Q: The target is a bacterial DUF5655 domain-containing protein.

Target sequence: MTETEYTVDELFIGKAPTVRAVYDKLLTHLRTFGPVHEQPKKTSIHLANTSGFAGVHTRKNYFILNIRSDHPIDSPRIVKAEQVSKSRYHQEVKIESLDDVDVELLAWLKEAYDLSR

Starting minibinder sequence: HKPQSERTLINLLIVFLRAIRKNARDIATKGLSRAEAAEAREIIDEGAEMAILLIEELRRRAQ

In silico complex, binder last:
């Protein structure tokens, strides 16, 4: 039971239609890995299986994808990285179009998903 | 920056193929709601798209 109700739809109000279209495609791909629960928050959507593995922060024309990892990801696509504990990292990637949802991104997300079991 | 390993690509390909097979079986054998069936069809379609891209990349590396 939650005291505050947020919805996925609310996070796309006032955003370009492509932001939602890309999010929906990403979510469909993620569900090929197994169950994915959308946990909408005030300003972001947390994506979880048993535990959280990714976060989506919507902006007017794109979203920032926060990806859980157990090691640093060495890629020019990473716009922000943070070590949150000895074995846990969060990496951020800017997702602007359907083309950004590619094999590389899905490989990173598969690893994140596996950590969340 | 380092490209994904061939093993990683193959493992991901297997994931997509298994998801396709499971969802096709579910459509054929379970009493899915309209929304569940639509999701299963979408997983099949998107999974096949990604499987093709993975195979194309593996083929490119084999040259």
């Amino acid at each position: 039971m939650t005291e505050t109700e947020y919805t996925v739809d609310e996070l796309f109000i006032g955003k370009a239609p492509t932001v939602r279209a890309v999010y929906d495609k990403l979510l469909t791909h993620l569900r090929t890995f197994g169950p994915v629960h959308e946990q909408p928050k005030k300003t972001s959507i947390h994506l979880a299986n048993t535990s959280g593995f990714a976060g989506v922060h919507t902006r007017k024309n794109y979203f920032i994808l926060n990806i859980r990892s157990d090691h640093p990801i060495d890629s020019p696509r990473i716009v922000k990285a943070e070590q949150v504990s000895k074995s846990r990292y969060h990496q951020e990637v800017k997702i602007e179009s359907l083309d950004d949802v590619d094999v590389e991104l899905l490989a990173w997300l598969k690893e994140a998903y596996d950590l969340s079991r | 920056h380092k490209p994904q390993s061939e093993r990683t690509l193959i493992n991901l390909l297997i994931v997509f193929l298994r998801a396709i097979r499971k969802n096709a079986r579910d459509i054929a054998t379970k009493g899915l709601s309209r929304a569940e069936a639509a999701e299963a069809r979408e997983i099949i379609d998107e999974g096949a798209e990604m499987a093709i891209l993975l195979i194309e990349e593996l083929r490119r590396r084999a040259q």

A: Every structure and binding effect discussed here is computed, not measured.

Q: What does E49W, in the binder's second helix, do?

A: It ranks about level with the starting design, which remains the current lead. Neither version can be placed reliably on the target, so there are no contacts to compare between the charged glutamate and the large aromatic tryptophan.

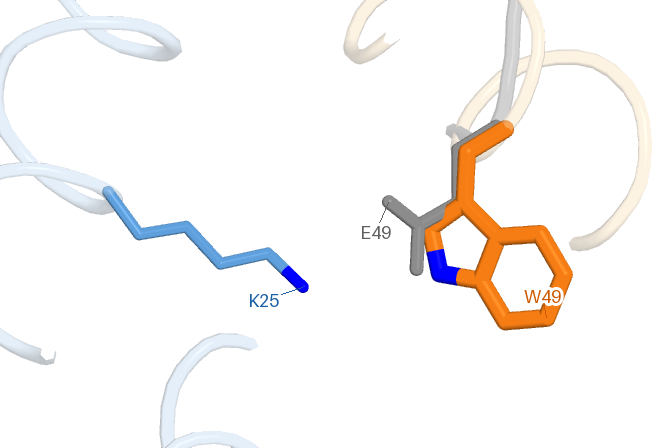
E49W is shown with target K25, with the old side chain in gray, the new one in orange and the target in blue. The close-ups each come from a single predicted structure, whose polar contacts are dashed; the discussion ignores those that don't recur across predictions.

Q: And L54V, further along that helix?

A: Computed binding goes up, and this variant becomes the current lead. The binder now takes a well-defined position, with its V54 against target V103. Valine is one carbon smaller than leucine and may let the helix settle more comfortably against this hydrophobic spot.

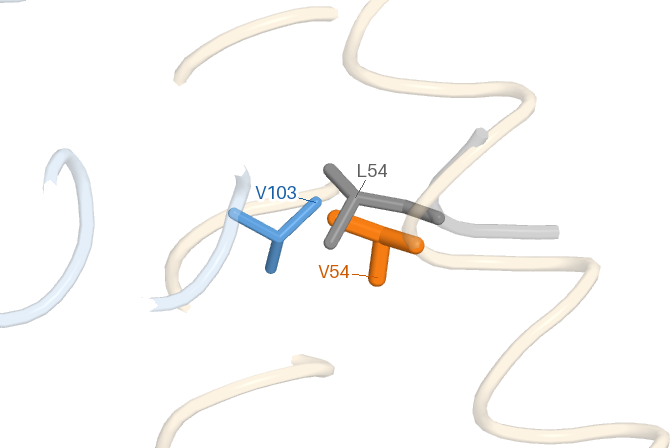
Binder edit L54V is shown with target V103.

Q: How does L12Y, in the binder's first helix, fare?

A: It ranks far lower. In the current lead, L12 nestles against target F33, A107 and K110, whereas the tyrosine variant has no dependable binding mode. A rigid ring with a polar hydroxyl may fit poorly on that largely nonpolar patch.

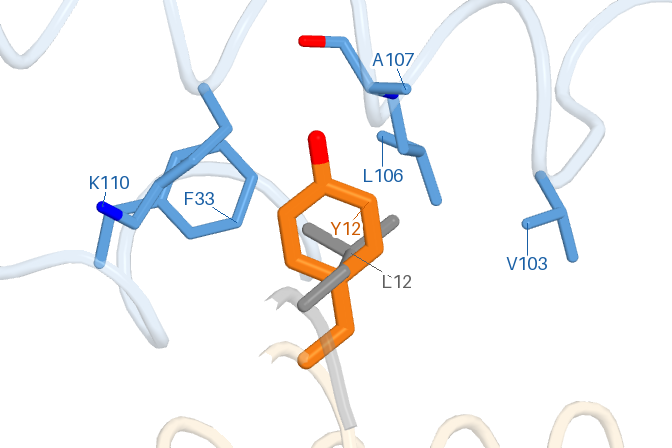
L12Y appears with target F33, V103, L106, A107 and K110.

Q: What about a smaller side chain there, L12V?

A: That is expected to reduce affinity, and the binder's placement again becomes uncertain. Valine is still hydrophobic, but it may be too short to span target F33, A107 and K110 as leucine does.

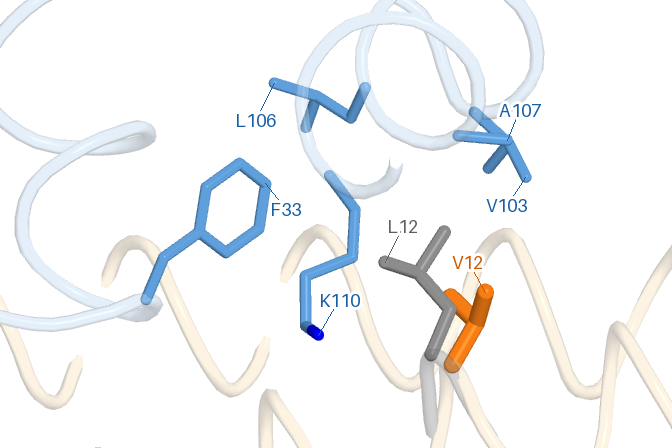
L12V is overlaid on the earlier design's pose, beside target F33, V103, L106, A107 and K110.

Q: And L12I, which keeps leucine's size?

A: It ranks lower than the current lead, so leucine stays. No trustworthy complex emerges to show why. Isoleucine branches closer to the backbone, which suggests that this patch is sensitive to shape as well as volume.

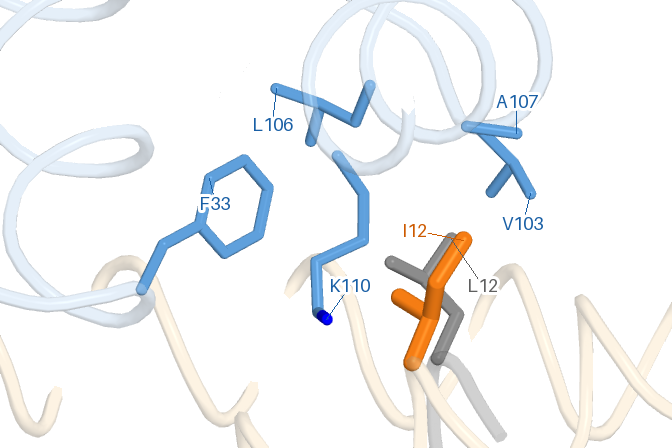
L12I is drawn among target F33, V103, L106, A107 and K110.

Q: What happens with L12P?

A: Computed binding drops sharply, and the binder has no clear position on the target. Proline lacks the backbone NH needed for a helical hydrogen bond, so it probably distorts the first helix besides removing leucine's packing.

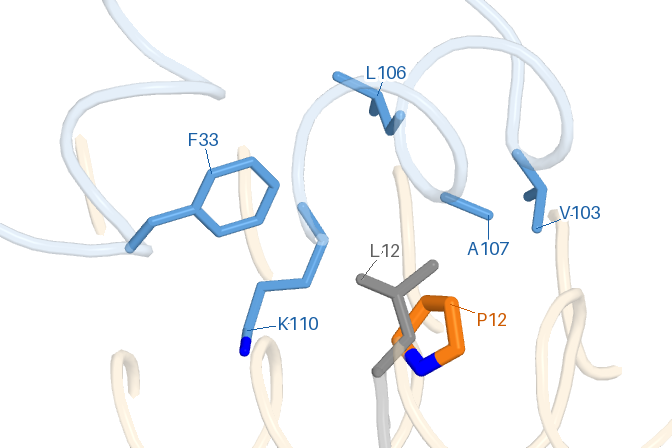
The view of L12P includes target F33, V103, L106, A107 and K110.

Q: What does A19Q, later in the first helix, do?

A: It is predicted to be harmful. The binder's A19 lies against target T32, and with glutamine the arrangement is no longer well defined. A spot that suits a methyl group may have little room for a longer, polar side chain.

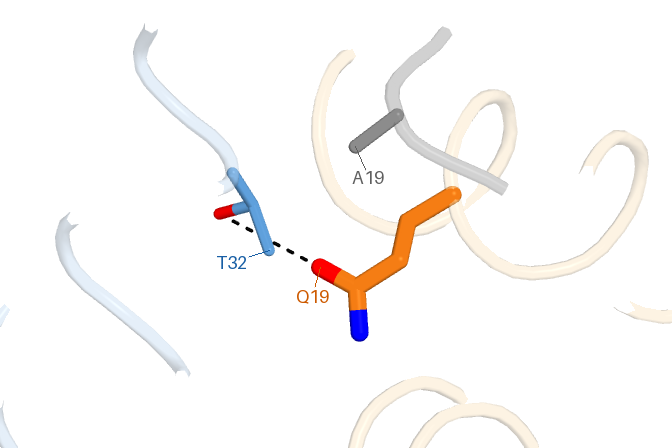
A19Q is shown beside target T32.

Q: Back in the second helix, how does V54K compare?

A: It ranks far below the current lead. Valine provides a hydrophobic contact with target V103, while the lysine variant cannot be placed with confidence. A long, charged side chain is probably a poor partner for that small nonpolar surface.

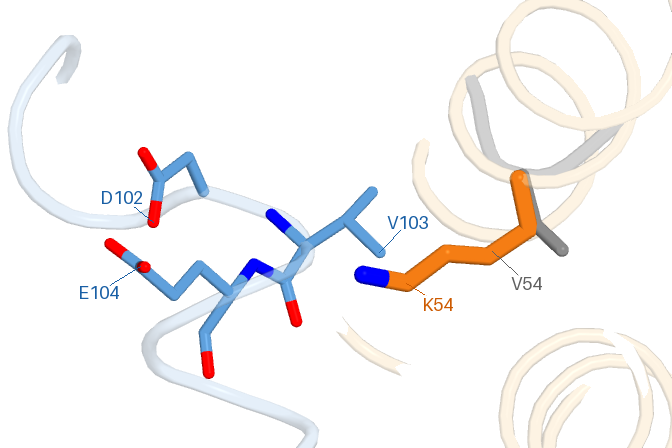
V54K is overlaid on the earlier design's pose, with target D102, V103 and E104.

Q: And E39W, near the start of that helix?

A: Computed binding goes down. The binder's E39 only grazes target R31, yet with tryptophan the whole placement becomes doubtful. So faint a contact does not explain the result, though losing a negative charge near the arginine could contribute.

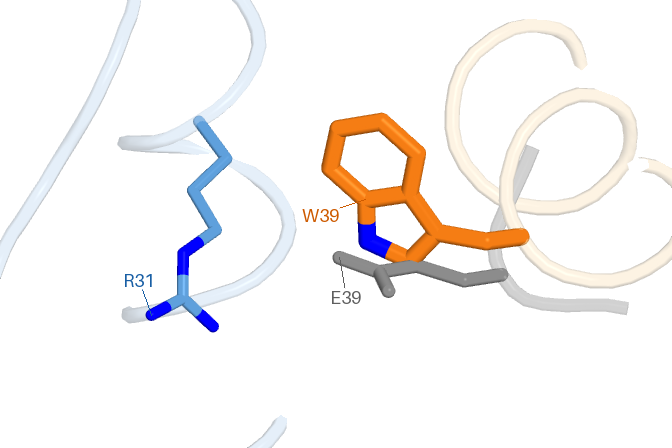
E39W appears next to target R31.

Q: What comes of Q4L, in the binder's N-terminal loop?

A: It is expected to enhance affinity greatly, and it joins L54V in the current lead. Glutamine rests on target A107 alone, while leucine also reaches V103 and E104. Elsewhere, binder I43 gains contact with target R31. The likely benefit is that a nonpolar side chain covers more of this target helix.

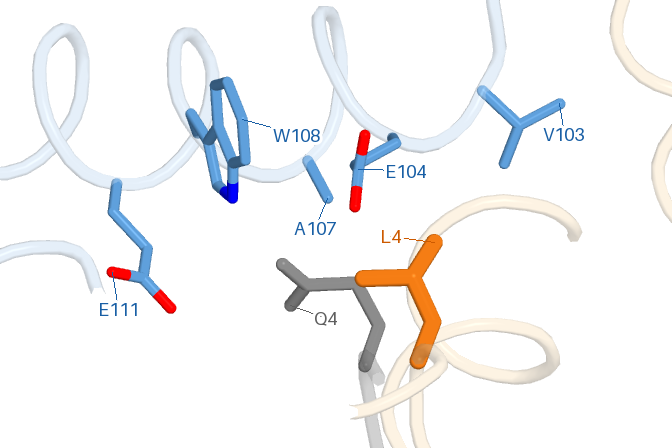
Q4L is shown with target V103, E104, A107, W108 and E111.

Q: How about E46W, in the middle of the second helix?

A: It ranks higher and is carried forward. Glutamate lies against target K25, T28 and H29 and hydrogen-bonds to H29; tryptophan instead contacts target H29 and L106. The binder also gains hydrogen bonds from the backbone of its H1 and K2 to target D74, and from its E39 to target T28, while its F16 and I43 lose some packing. Removing a partly buried charge may help, but with so much shifting, the cause is uncertain.

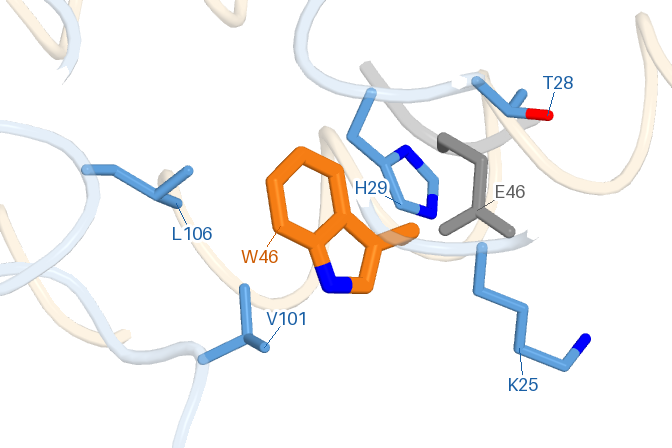
E46W is drawn with target K25, T28, H29, V101 and L106.

Q: What does the round with L53R, also in the second helix, show?

A: The edit is predicted to be helpful, and the current lead takes it on. Both side chains lean on target V103, so the contacts do not explain the gain. Arginine's long stem may preserve the packing while its charged tip suits the solvent and the nearby acidic D102 of the target.

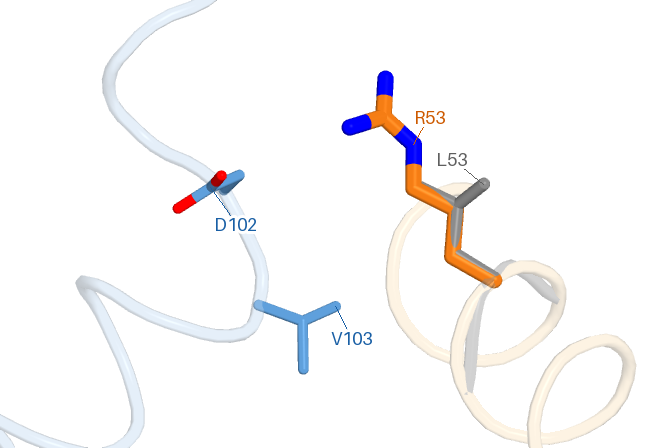
L53R is shown alongside target D102 and V103.

Q: And M50F, one helical turn earlier?

A: It ranks lower, so methionine stays. Phenylalanine keeps the contact with target L106 and adds one with D102, but binder W46 loses its own contact with L106. The rigid ring may crowd its neighbor where flexible methionine can share the space.

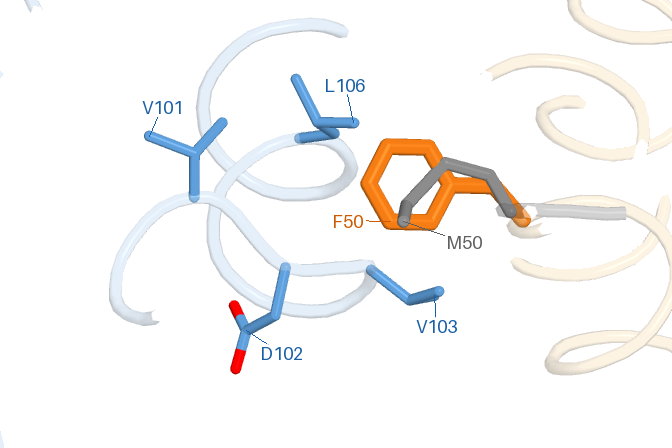
M50F appears with target V101, D102, V103 and L106.

Q: How does L12Y fare in the current lead?

A: It is expected to reduce affinity severely, as it is in the earlier round. Here binder L12 sits against target A107, and tyrosine again leaves the complex unresolved. The intervening edits do not appear to make room for it.

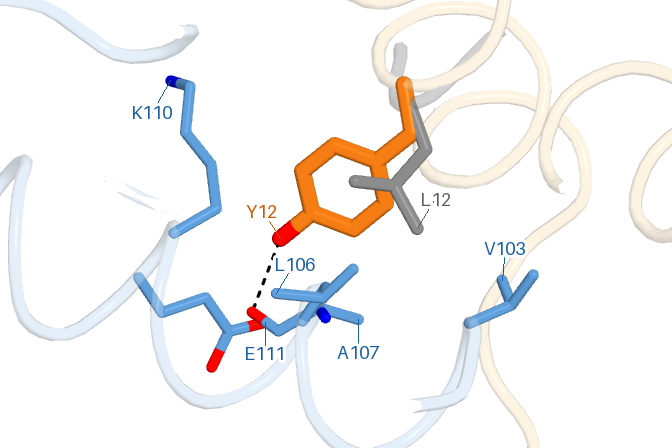
L12Y is drawn with target V103, L106, A107, K110 and E111.

Q: What about V54L, which restores the starting residue?

A: Computed binding falls steeply. Leucine still touches target V103, as valine does, but binder R53 loses its contact with that residue. The extra bulk may hold this end of the helix away from the target, in keeping with valine outranking both leucine and lysine earlier.

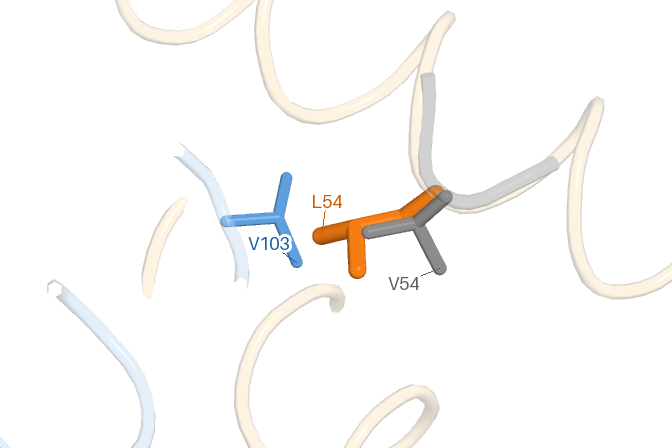
V54L is shown beside target V103.

Q: What is the effect of I43T, in the second helix?

A: It is predicted to be very harmful. Isoleucine fits against target T28 and T32, which threonine hardly reaches. Binder W46 gains a hydrogen bond to target H29, but that apparently cannot make up for the lost nonpolar packing.

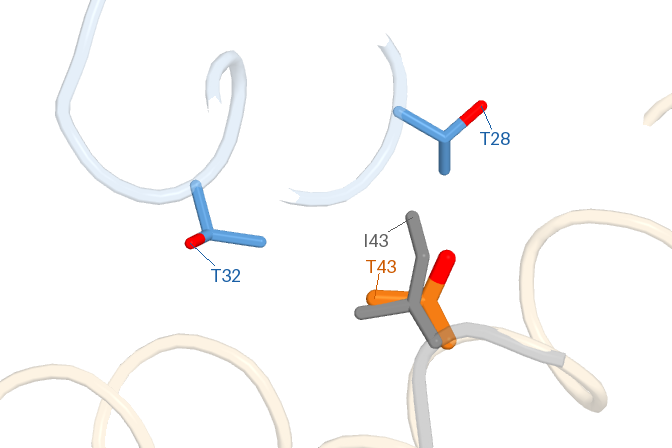
I43T appears with target T28 and T32.

Q: And W46A, which trades a large ring for a methyl group?

A: It ranks higher and becomes the current lead. Tryptophan contacts target H29 and L106, whereas alanine sits against T28 and H29. Binder F16 regains target T32, binder I43 regains target R31, and binder E39 leaves target T28 to form a salt bridge with R31. The backbone hydrogen bond between binder K2 and target D74 is lost. Alanine may keep the benefit of removing glutamate's charge while letting its neighbors settle better than tryptophan does.

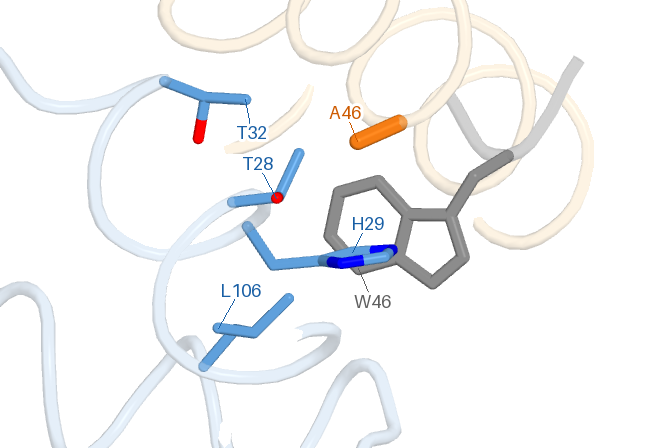
W46A is shown with target T28, H29, T32 and L106.

Q: What does L12F do?

A: Computed binding goes down, and leucine is kept. Leucine here contacts target A107 and K110; phenylalanine adds F33 and L106, but binder M50 loses target V103. The ring may gain its local contacts at the expense of the second helix's fit.

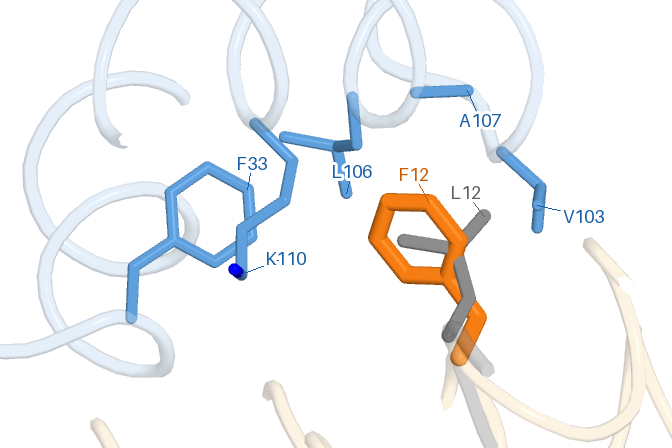
L12F is drawn among target F33, V103, L106, A107 and K110.

Q: And F16Q, one turn along the first helix?

A: It is predicted to be harmless, with no real gain, so the current lead keeps F16. Phenylalanine lies against target T32 and L106, while glutamine gives up L106 and adds a hydrogen bond to T32. Binder M50 and R53 gain contact with target D102, and R53 hydrogen-bonds to the backbone of target V101. In exchange, binder L12 loses target K110, and binder E49 loses its hydrogen bond to target H29. These changes seem to cancel out.

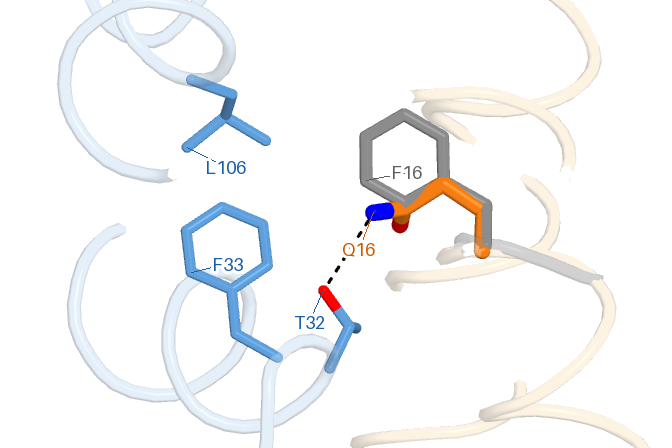
F16Q appears with target T32, F33 and L106.

Q: Which design ranks highest overall?

A: The one carrying Q4L/E46A/L53R/L54V, which ranks far above the start and has a confidently predicted interface.

Its sequence is: HKPLSERTLINLLIVFLRAIRKNARDIATKGLSRAEAAEAREIIDAGAEMAIRVIEELRRRAQ

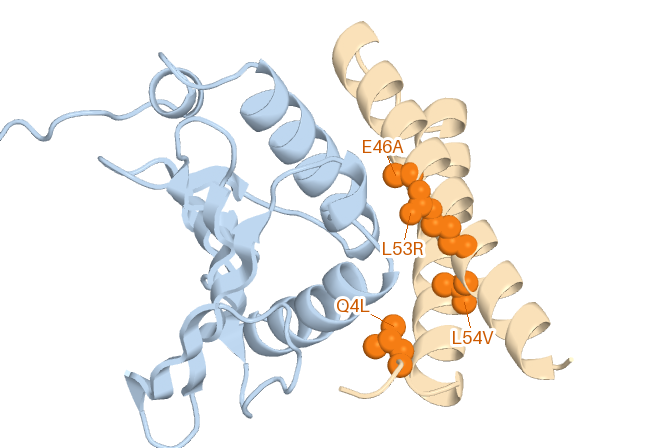
The whole final complex shows the target in pale blue and the binder in pale orange, with side chains that differ from the start as orange spheres.

Q: What does this target want from a binder?

A: The predictions favor closely fitted nonpolar side chains across two target helices, one bearing T28, H29, T32 and F33, the other V103, L106, A107 and K110. Near target V103, they favor leucine over glutamine at binder position 4, a compact valine at 54 and a flexible methionine at 50. Binder position 12, facing target A107 and K110, prefers leucine to every replacement tried. Along the other target helix, they favor isoleucine at binder position 43 and small alanines at 19 and 46. Binder position 16 accepts either phenylalanine or glutamine.

Charged residues border this core. In the final model, binder E39 forms a salt bridge with target R31, and binder E49 pairs with target K25 and hydrogen-bonds to H29, though no round establishes the value of E49. Arginine ranks above leucine at binder position 53, but it ends up near the like-charged target K25, so the reason is uncertain.

On the binder, the predictions argue against aromatic rings, beta-branched residues or proline at 12, leucine or lysine at 54, threonine at 43, glutamine at 19, tryptophan at 39 and phenylalanine at 50. Overall, they favor a side chain that fills its own space while leaving its neighbors in contact with the target.